Side chain replacements in a minibinder against a recombinase family protein

The target is a recombinase family protein from Erysipelotrichales.

Target sequence: MEKSKVFIYCRVSSCELRNLLDYQENTLRDLVCSINMNVVAVVKEVSNGKNSYTRGMQTLIHYISSQKIDSIAVYAQIRICIFNDLYAEFQMICDKYNVEIMTISSMKELYSIRLF

Starting binder sequence: NEEEEDEDLTEEEKKAKKKLFEIAEEMMYVADLAEAPDLSEEEIKELFAKAEEIYNKLYEIYEKYPSVLSEEEFESMADLFLGELYQNRFENQ

Predicted structure:
């Protein structure tokens, strides 16, 4: 059975927080591996979140629309966007291409299910 | 960048919208800090105090300018922000 393909997206809002990007990536990698999925791409960027058309988000949207991935792993929904209407637009794109958005919480829930 | 296609906002409402985006930036910055693995109890206390300040700024925009920040969007933003600080940060000890 082929493992699910995961895109890890990491974002912090300011340059002085850049060291947290590695923390996000490492935490997300550990969780993705714990639920037996395969990391195929990682993007780490600094963006203030006002604009959802950053270089990193454009790369992610390309992977989604090209059907290269099955899931996106982010630390939390806020890492994609704090404005709910913009997040809903992004989620509609993901739904169109059958891509699931996973957070730390949702991956921990999946890990618990797999243990039982 | 921040083009809004459905609104002929007053100048006062345009200023409020600009302030809303600044508040959102503050929210995301505080949420980033809350992810850090090595926060002291004093640093956590300062983050929650800042979060309360940010929440009050957001509420003021909603209260004074509901055409800029609807009740639904205010509640959604506040819930997402506070949920990030309280639930995800402390569940990952």
């Amino acid at each position: 059975m082929e493992k699910s393909k995961v895109f890890i997206y990491c974002r912090v809002s300011s340059c002085e927080l850049r060291n947290l990007l590695d923390y996000q990536e490492n935490t997300l990698r550990d969780l993705v591996c714990s639920i037996n999925m395969n990391v195929v791409a990682v993007v780490k960027e600094v963006s203030n979140g006002k604009n959802s058309y950053t270089r990193g988000m454009q790369t992610l949207i390309h992977y989604i629309s090209s059907q290269k991935i099955d899931s996106i792993a982010v630390y939390a929904q806020i890492r994609i966007c704090i404005f709910n209407d913009l997040y809903a637009e992004f989620q509609m794109i993901c739904d169109k291409y059958n891509v699931e958005i996973m957070t730390i919480s949702s991956m921990k829930e999946l890990y618990s299910i797999r243990l039982f | 960048n921040e083009e809004e296609e459905d609104e002929d906002l007053t100048e006062e409402e345009k200023k409020a919208k600009k302030k809303l985006f600044e508040i959102a930036e503050e929210m995301m910055y505080v949420a980033d800090l809350a992810e850090a693995p090595d926060l002291s109890e004093e640093e956590i206390k300062e983050l929650f105090a800042k979060a309360e300040e940010i929440y009050n700024k957001l509420y003021e925009i909603y209260e004074k300018y509901p055409s800029v920040l609807s009740e639904e969007e205010f509640e959604s933003m506040a819930d997402l922000f506070l949920g990030e600080l309280y639930q995800n940060r402390f569940e990952n000890q």

Every structure and every effect on binding described here comes from computational prediction, and none has been measured.

The first mutant puts Ala24→Leu, Met28→Ser, Asp32→Asn and Ala36→Glu into the starting binder, our template. It is predicted to bind far less tightly, with no reliable bound structure. In the template, Asp32 hydrogen-bonds to target Ser13 and forms a salt bridge with target Arg79. Asn lacks the charge for that bridge, a plausible cost, though any of the four replacements could be responsible.

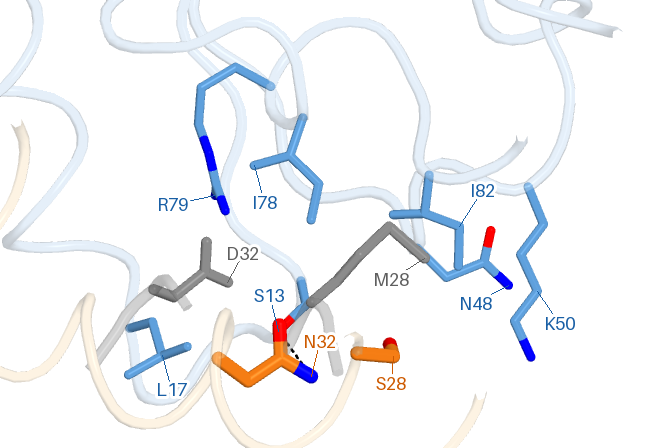
Asp32→Asn and Met28→Ser, with old side chains gray, new ones orange, and target residues including Ser13, Ile78 and Arg79 blue. In every panel, a dashed line is a polar contact in that particular model; the description keeps to bonds found in a majority of the models.

For Met27→Lys, Asp32→Glu, Glu73→Asp and Leu80→Met, the computed verdict is greatly reduced binding, again without a dependable pose. Lys puts a charge where Met27 rests against target Ile82, and Glu may be too long to reproduce the hydrogen bonds from Asp32 to target Ser13. Neither explanation is tested separately.

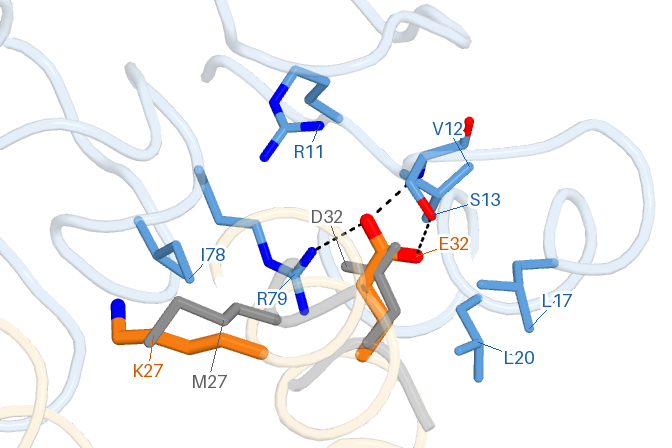
Asp32→Glu and Met27→Lys near target Ser13, Leu17 and Arg79.

With Phe21→Tyr, Glu25→Asp, Ser76→Gly and Leu80→Met, predicted engagement of the target intensifies. Tyr21 keeps target Phe83 and adds a backbone hydrogen bond to target Lys50, which now also forms a salt bridge with binder Asp25. Gly76 largely lets go of target Asn84. Where Leu80 meets only target Gln77, Met also reaches target Ile78, Ile82 and Tyr87. All four replacements enter the template together.

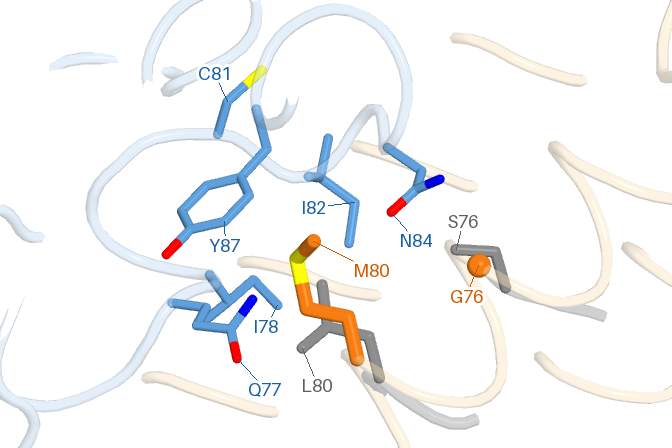
Leu80→Met and Ser76→Gly with target Gln77, Ile78, Ile82, Asn84 and Tyr87.

Assess Glu73→Asp, and the modelled binder performs about like the template. Glu hydrogen-bonds to the backbone of target Asn84 and Asp85, but sits near the negative charge of the latter. The shorter Asp bonds only to target Asn84, so lost bonding and reduced repulsion may cancel. Glu73 stays.

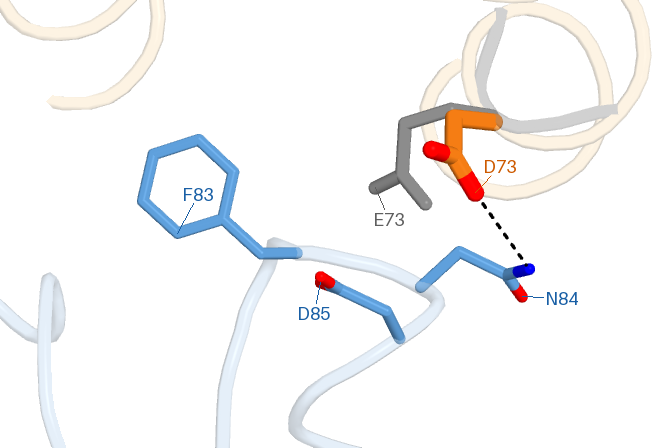
Glu73→Asp beside target Phe83, Asn84 and Asp85.

As far as predicted binding goes, Pro37→Ile is detrimental. This proline, in the loop after the binder's first helix, lies against target Tyr23, while Ile makes no lasting contact. Proline stacks well on aromatic rings and stiffens loops, and either property could matter here.

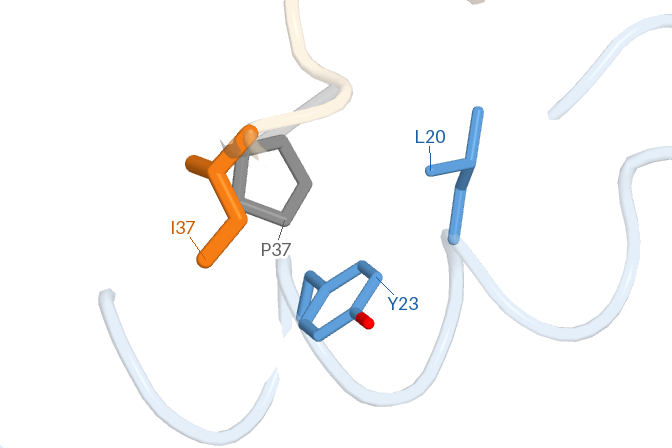
Pro37→Ile near target Leu20 and Tyr23.

Taken alone, Glu84→Phe is expected to bind about as tightly as the template. In the binder's third helix, Glu84 already touches target Ala76 and Ile78, and the ring adds target Tyr75. The extra contact brings no evident gain, so the replacement is dropped.

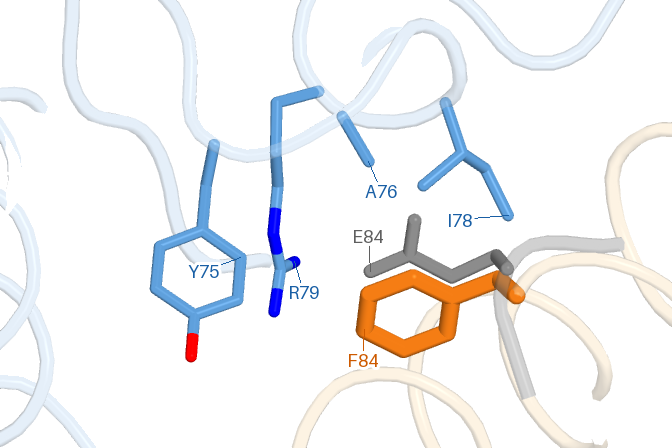
Glu84→Phe with target Tyr75, Ala76 and Ile78.

The predicted verdict on Asp25→Ser with Glu73→Phe is reduced binding. Ser25 offers target Lys50 a hydrogen bond in place of a salt bridge. Phe73 lies against target Asn84 and Asp85, but its ring cannot hydrogen-bond to their backbone. Either loss could explain the result, and a new backbone hydrogen bond from binder Glu72 to target Asn84 apparently does not compensate.

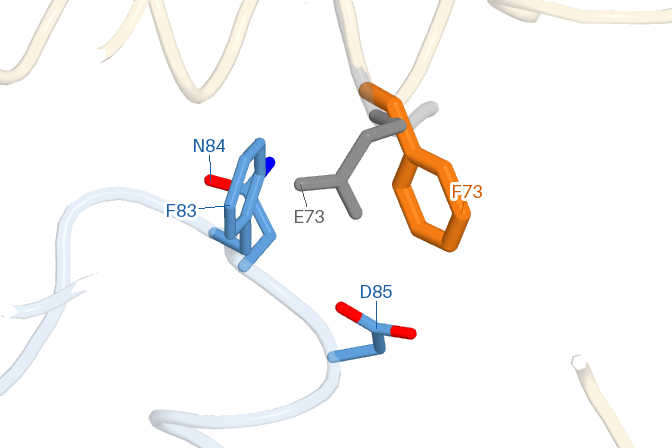
Glu73→Phe next to target Phe83, Asn84 and Asp85.

With Ala36→Thr and Met77→Tyr, modelled engagement wanes sharply, and the binder cannot be placed with confidence. Met77 sits against target Ile82 and Phe83, where a rigid ring may fit less readily than a flexible chain. Ala36 only grazes target Leu20, but Thr could also disturb the binder's loop.

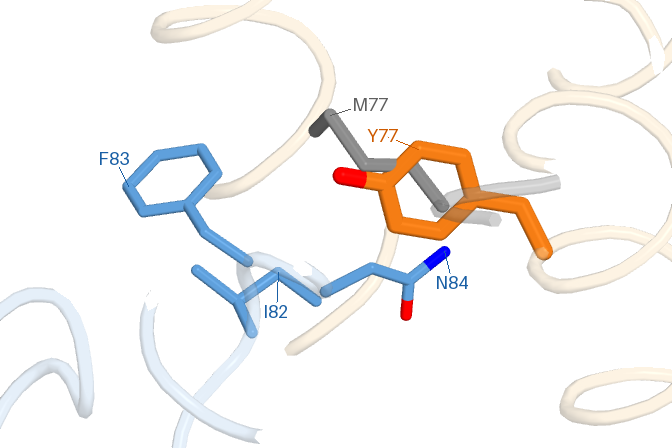
Met77→Tyr with target Ile82, Phe83 and Asn84.

Combine Met80→Trp, Glu84→Val, Gln87→Asn and Glu91→Gln, and the binder is predicted to underperform the template badly. No trustworthy complex emerges. Trp may be too bulky for the space Met80 occupies by target Ile78 and Ile82, while Val and Asn are relatively poor helix formers. The individual effects remain unknown.

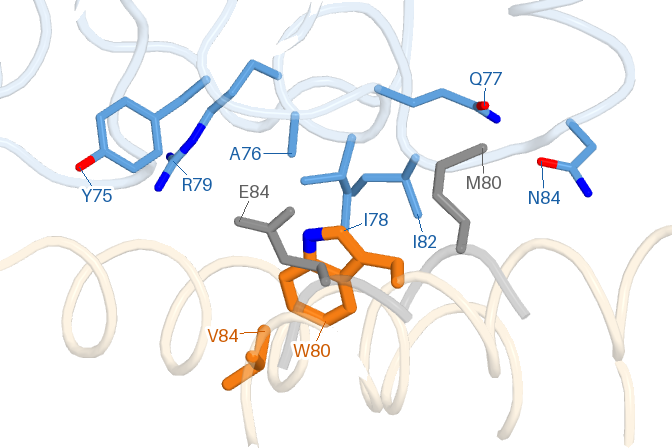
Met80→Trp and Glu84→Val near target Ala76, Gln77, Ile78 and Ile82.

Together, Ala31→Ser, Asp32→Leu, Gly76→Asp and Phe81→Tyr are severely detrimental to computed binding. The pose is uncertain, so the clues come from the template. Leu cannot supply the polar bonds that Asp32 makes with target Ser13 and Arg79, and Ser adds a hydroxyl where Ala31 meets target Ile78. The other two replacements may contribute too.

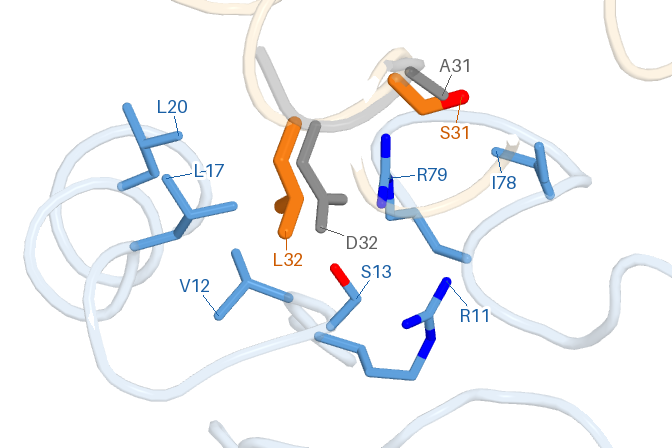
Asp32→Leu and Ala31→Ser, overlaid on the template's pose, with target Ser13, Ile78 and Arg79.

On its own, the reversion Met80→Leu is predicted to bind less tightly than the template. Leu retains target Gln77 and Ile82 but loses target Ile78 and Tyr87. This isolates one of the replacements adopted earlier and suggests that the longer, unbranched Met spreads better over this largely hydrophobic patch.

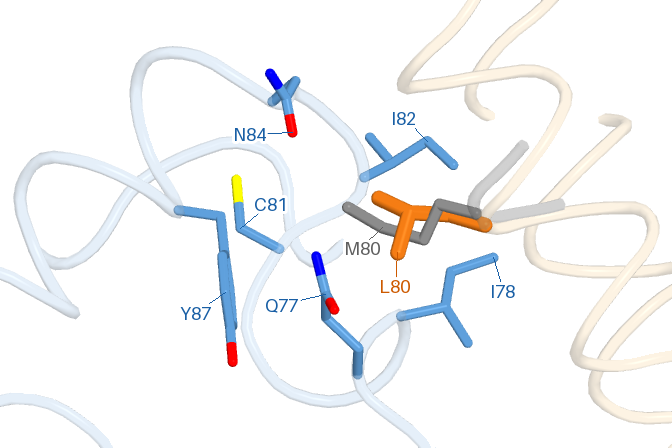
Met80→Leu among target Gln77, Ile78, Ile82 and Tyr87.

For Ala24→Met, Met27→Tyr, Ala31→Trp and Asp32→Trp, the modelled verdict is much weaker binding, with no settled arrangement of the two proteins. Each replacement enlarges a side chain on the first helix. The alanines already touch the target, at its Phe83 and Ile78, so crowding is plausible, and the salt bridge to target Arg79 from position 32 becomes impossible.

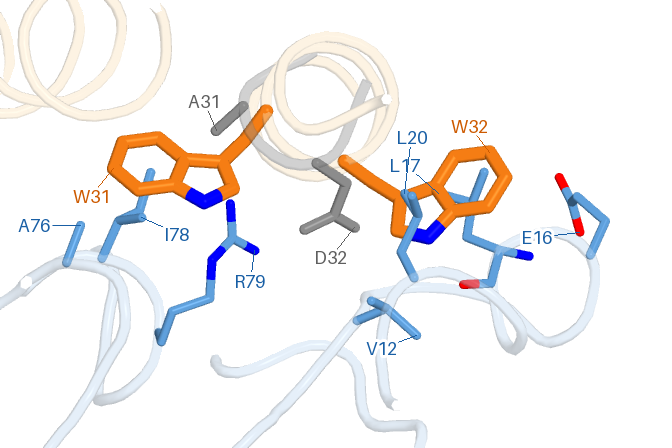
Asp32→Trp and Ala31→Trp, superimposed on the template's pose, near target Leu17, Ile78 and Arg79.

With Ala24→Lys and Glu73→Met, predicted engagement falls away steeply and the bound position is unresolved. Lys brings a long, charged chain to the spot where Ala24 meets target Phe83. Met gives up the carboxylate that bonds to the backbone of target Asn84 and Asp85. Both could hurt.

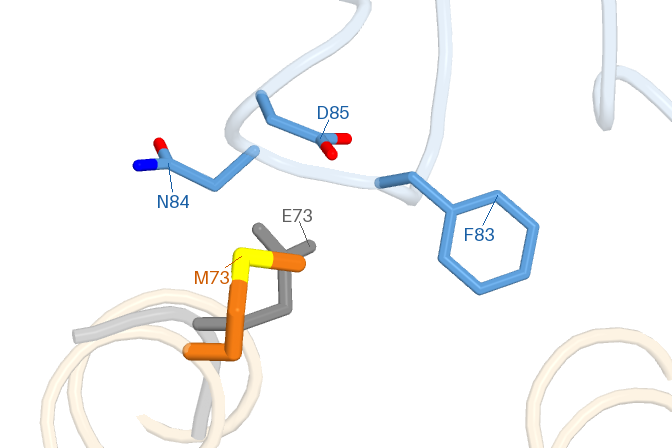
Glu73→Met, placed on the template's pose, beside target Phe83, Asn84 and Asp85.

Try Phe81→Lys, and the binder falls far short of the template in prediction, yielding no credible pose. Phe81 only brushes target Ile78, so the interface contacts don't explain this. The ring may help hold the binder's own helices together, a job poorly suited to a charged residue.

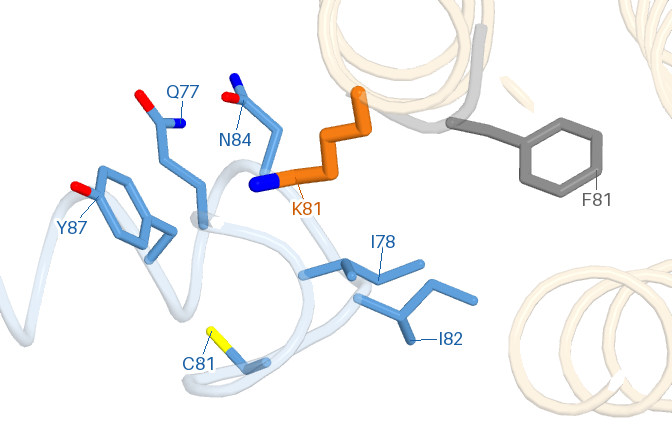
Phe81→Lys with target Gln77, Ile78 and Ile82.

For predicted binding, Met28→Gln is beneficial. Met lies against target Gly49 and Ile82. Gln keeps the Ile82 contact while hydrogen-bonding to target Arg11 and the backbone of target Asn48, and binder Ala24 now reaches Ile82 too. A similarly sized amide seems to satisfy polar groups that Met leaves unused. Gln28 joins the template.

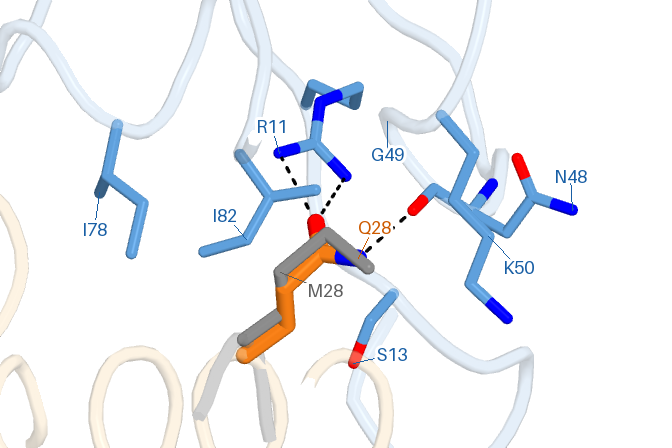
Met28→Gln among target Arg11, Asn48, Gly49 and Ile82.

The mutant with Gln28→Phe and Glu35→Met is expected to bind less tightly than the template. Phe28 touches a broader stretch of the target but gives up the hydrogen bonds to its Arg11 and Asn48. Met35 stays against target Gln24 and Tyr75, yet loses the hydrogen bond to Gln24 and the salt bridge to target Arg79. Binder Tyr21 also loses its bond to target Lys50. Added packing and new hydrogen bonds from binder Gln87 apparently cannot repay these losses.

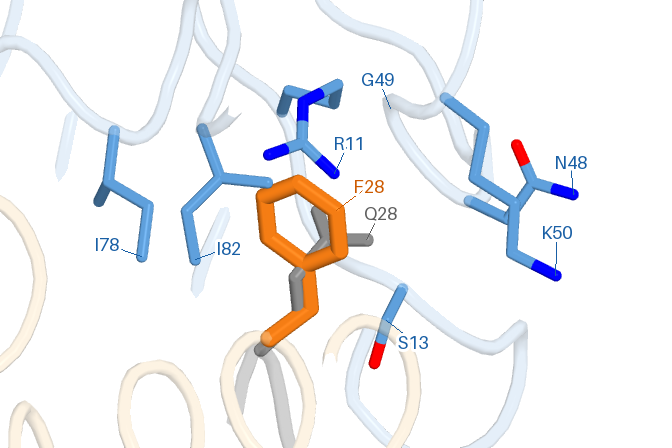
Gln28→Phe with target Arg11, Asn48, Gly49, Ile78 and Ile82.

The computed verdict on Gln28→Asp with Glu72→Tyr is improved binding. Asp28 forms salt bridges with target Arg11 and Arg79 and hydrogen-bonds to the backbone of target Gly49, so an acid appears well matched to this basic site. Glu72 scarcely reaches target Asn84, whereas Tyr rests on it and hydrogen-bonds to it. Binder Leu20, Ala24 and Leu33 gain packing, although Tyr21 loses its backbone bond to target Lys50. The gain cannot be divided between the replacements, and both enter the template.

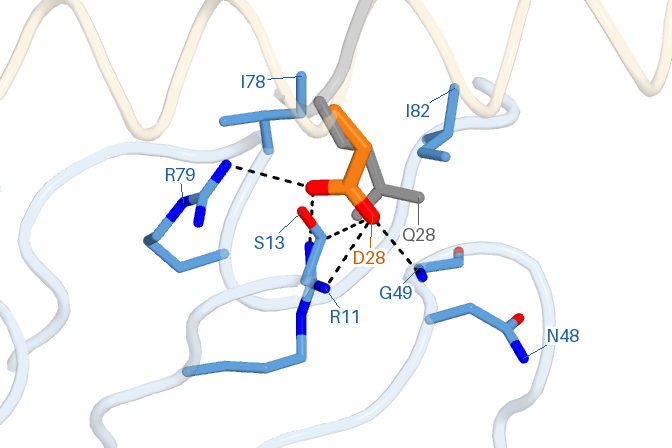
Gln28→Asp among target Arg11, Ser13, Gly49 and Arg79.

With Ala24→Lys, Asp25→Glu, Tyr29→Leu and Tyr72→Ser, modelled engagement weakens greatly. Leu29 loses the tyrosine's hydrogen bond to target Glu16 and most of its contact with target Leu17, and Ser72 no longer holds target Asn84. Glu25 preserves the salt bridge to target Lys50, but Lys24 and Tyr21 of the binder no longer lie against that residue, and binder Leu20 leaves target Phe83. The damage may be cumulative.

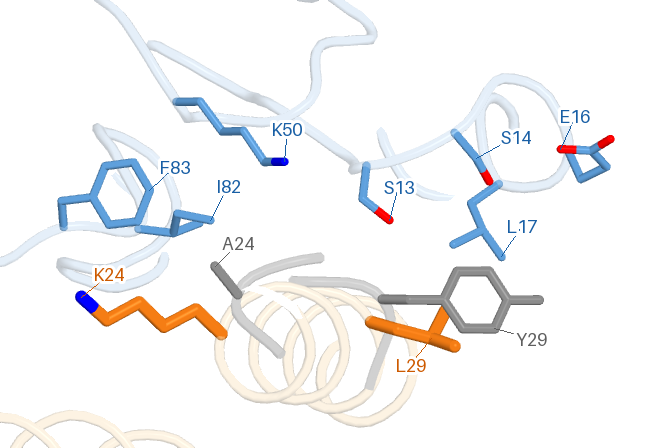
Ala24→Lys and Tyr29→Leu near target Glu16, Leu17, Lys50 and Phe83.

Assess Tyr21→Gly, and the binder is predicted to perform much like the template. The ring's packing against target Lys50 and Phe83 disappears, while a backbone hydrogen bond to Lys50 returns. That bond may compensate, or the ring may contribute little. The template keeps Tyr21.

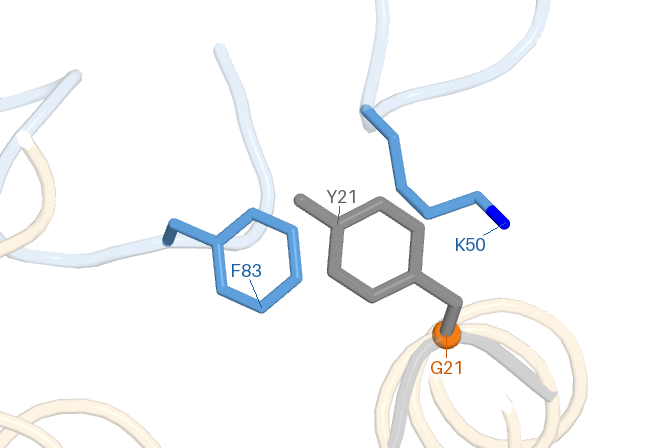
Tyr21→Gly beside target Lys50 and Phe83.

The best design overall carries Phe21→Tyr, Glu25→Asp, Met28→Asp, Glu72→Tyr, Ser76→Gly and Leu80→Met. It has a confidently modelled interface and is predicted to bind far better than the starting binder.

Final binder sequence: NEEEEDEDLTEEEKKAKKKLYEIADEMDYVADLAEAPDLSEEEIKELFAKAEEIYNKLYEIYEKYPSVLSEYEFEGMADMFLGELYQNRFENQ

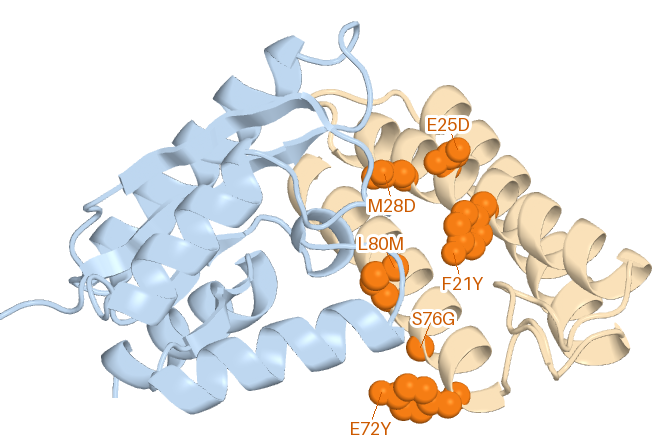
The final complex, with the target pale blue, the binder pale orange, and side chains that differ from the start as orange spheres.

Against this target, the predictions favor an acidic face on the binder's first helix. Asp28 pairs with target Arg11 and Arg79, Asp32 and Glu35 also engage target Arg79, and Asp25 pairs with target Lys50. The evidence for polar bonding is cleanest at position 28, where Gln alone improves on Met, while the case for each acid rests on contacts and combined replacements. Around these, the favored design has small residues at 24 and 31, Tyr29 against target Glu16 and Leu17, and Pro37 against target Tyr23.

On the third helix, the predictions favor flexible hydrophobic side chains, with Met80 preferred to Leu beside target Ile78 and Ile82, and Met77 retained against target Phe83. Binder positions 72 and 73 appear to suit side chains that hydrogen-bond to target Asn84, with either Glu or Asp serving at 73. Positions 21 and 84 of the binder show some tolerance.

The clearest things to avoid are Lys in place of binder Phe81, despite that residue's slight contact with the target, and Ile in place of Pro37. Every mutant that replaces Asp32 or enlarges Ala24 is also predicted to bind far worse, though always alongside other replacements. Trading the binder's salt bridges and hydrogen bonds for hydrophobic bulk brings no predicted benefit in any combination tried.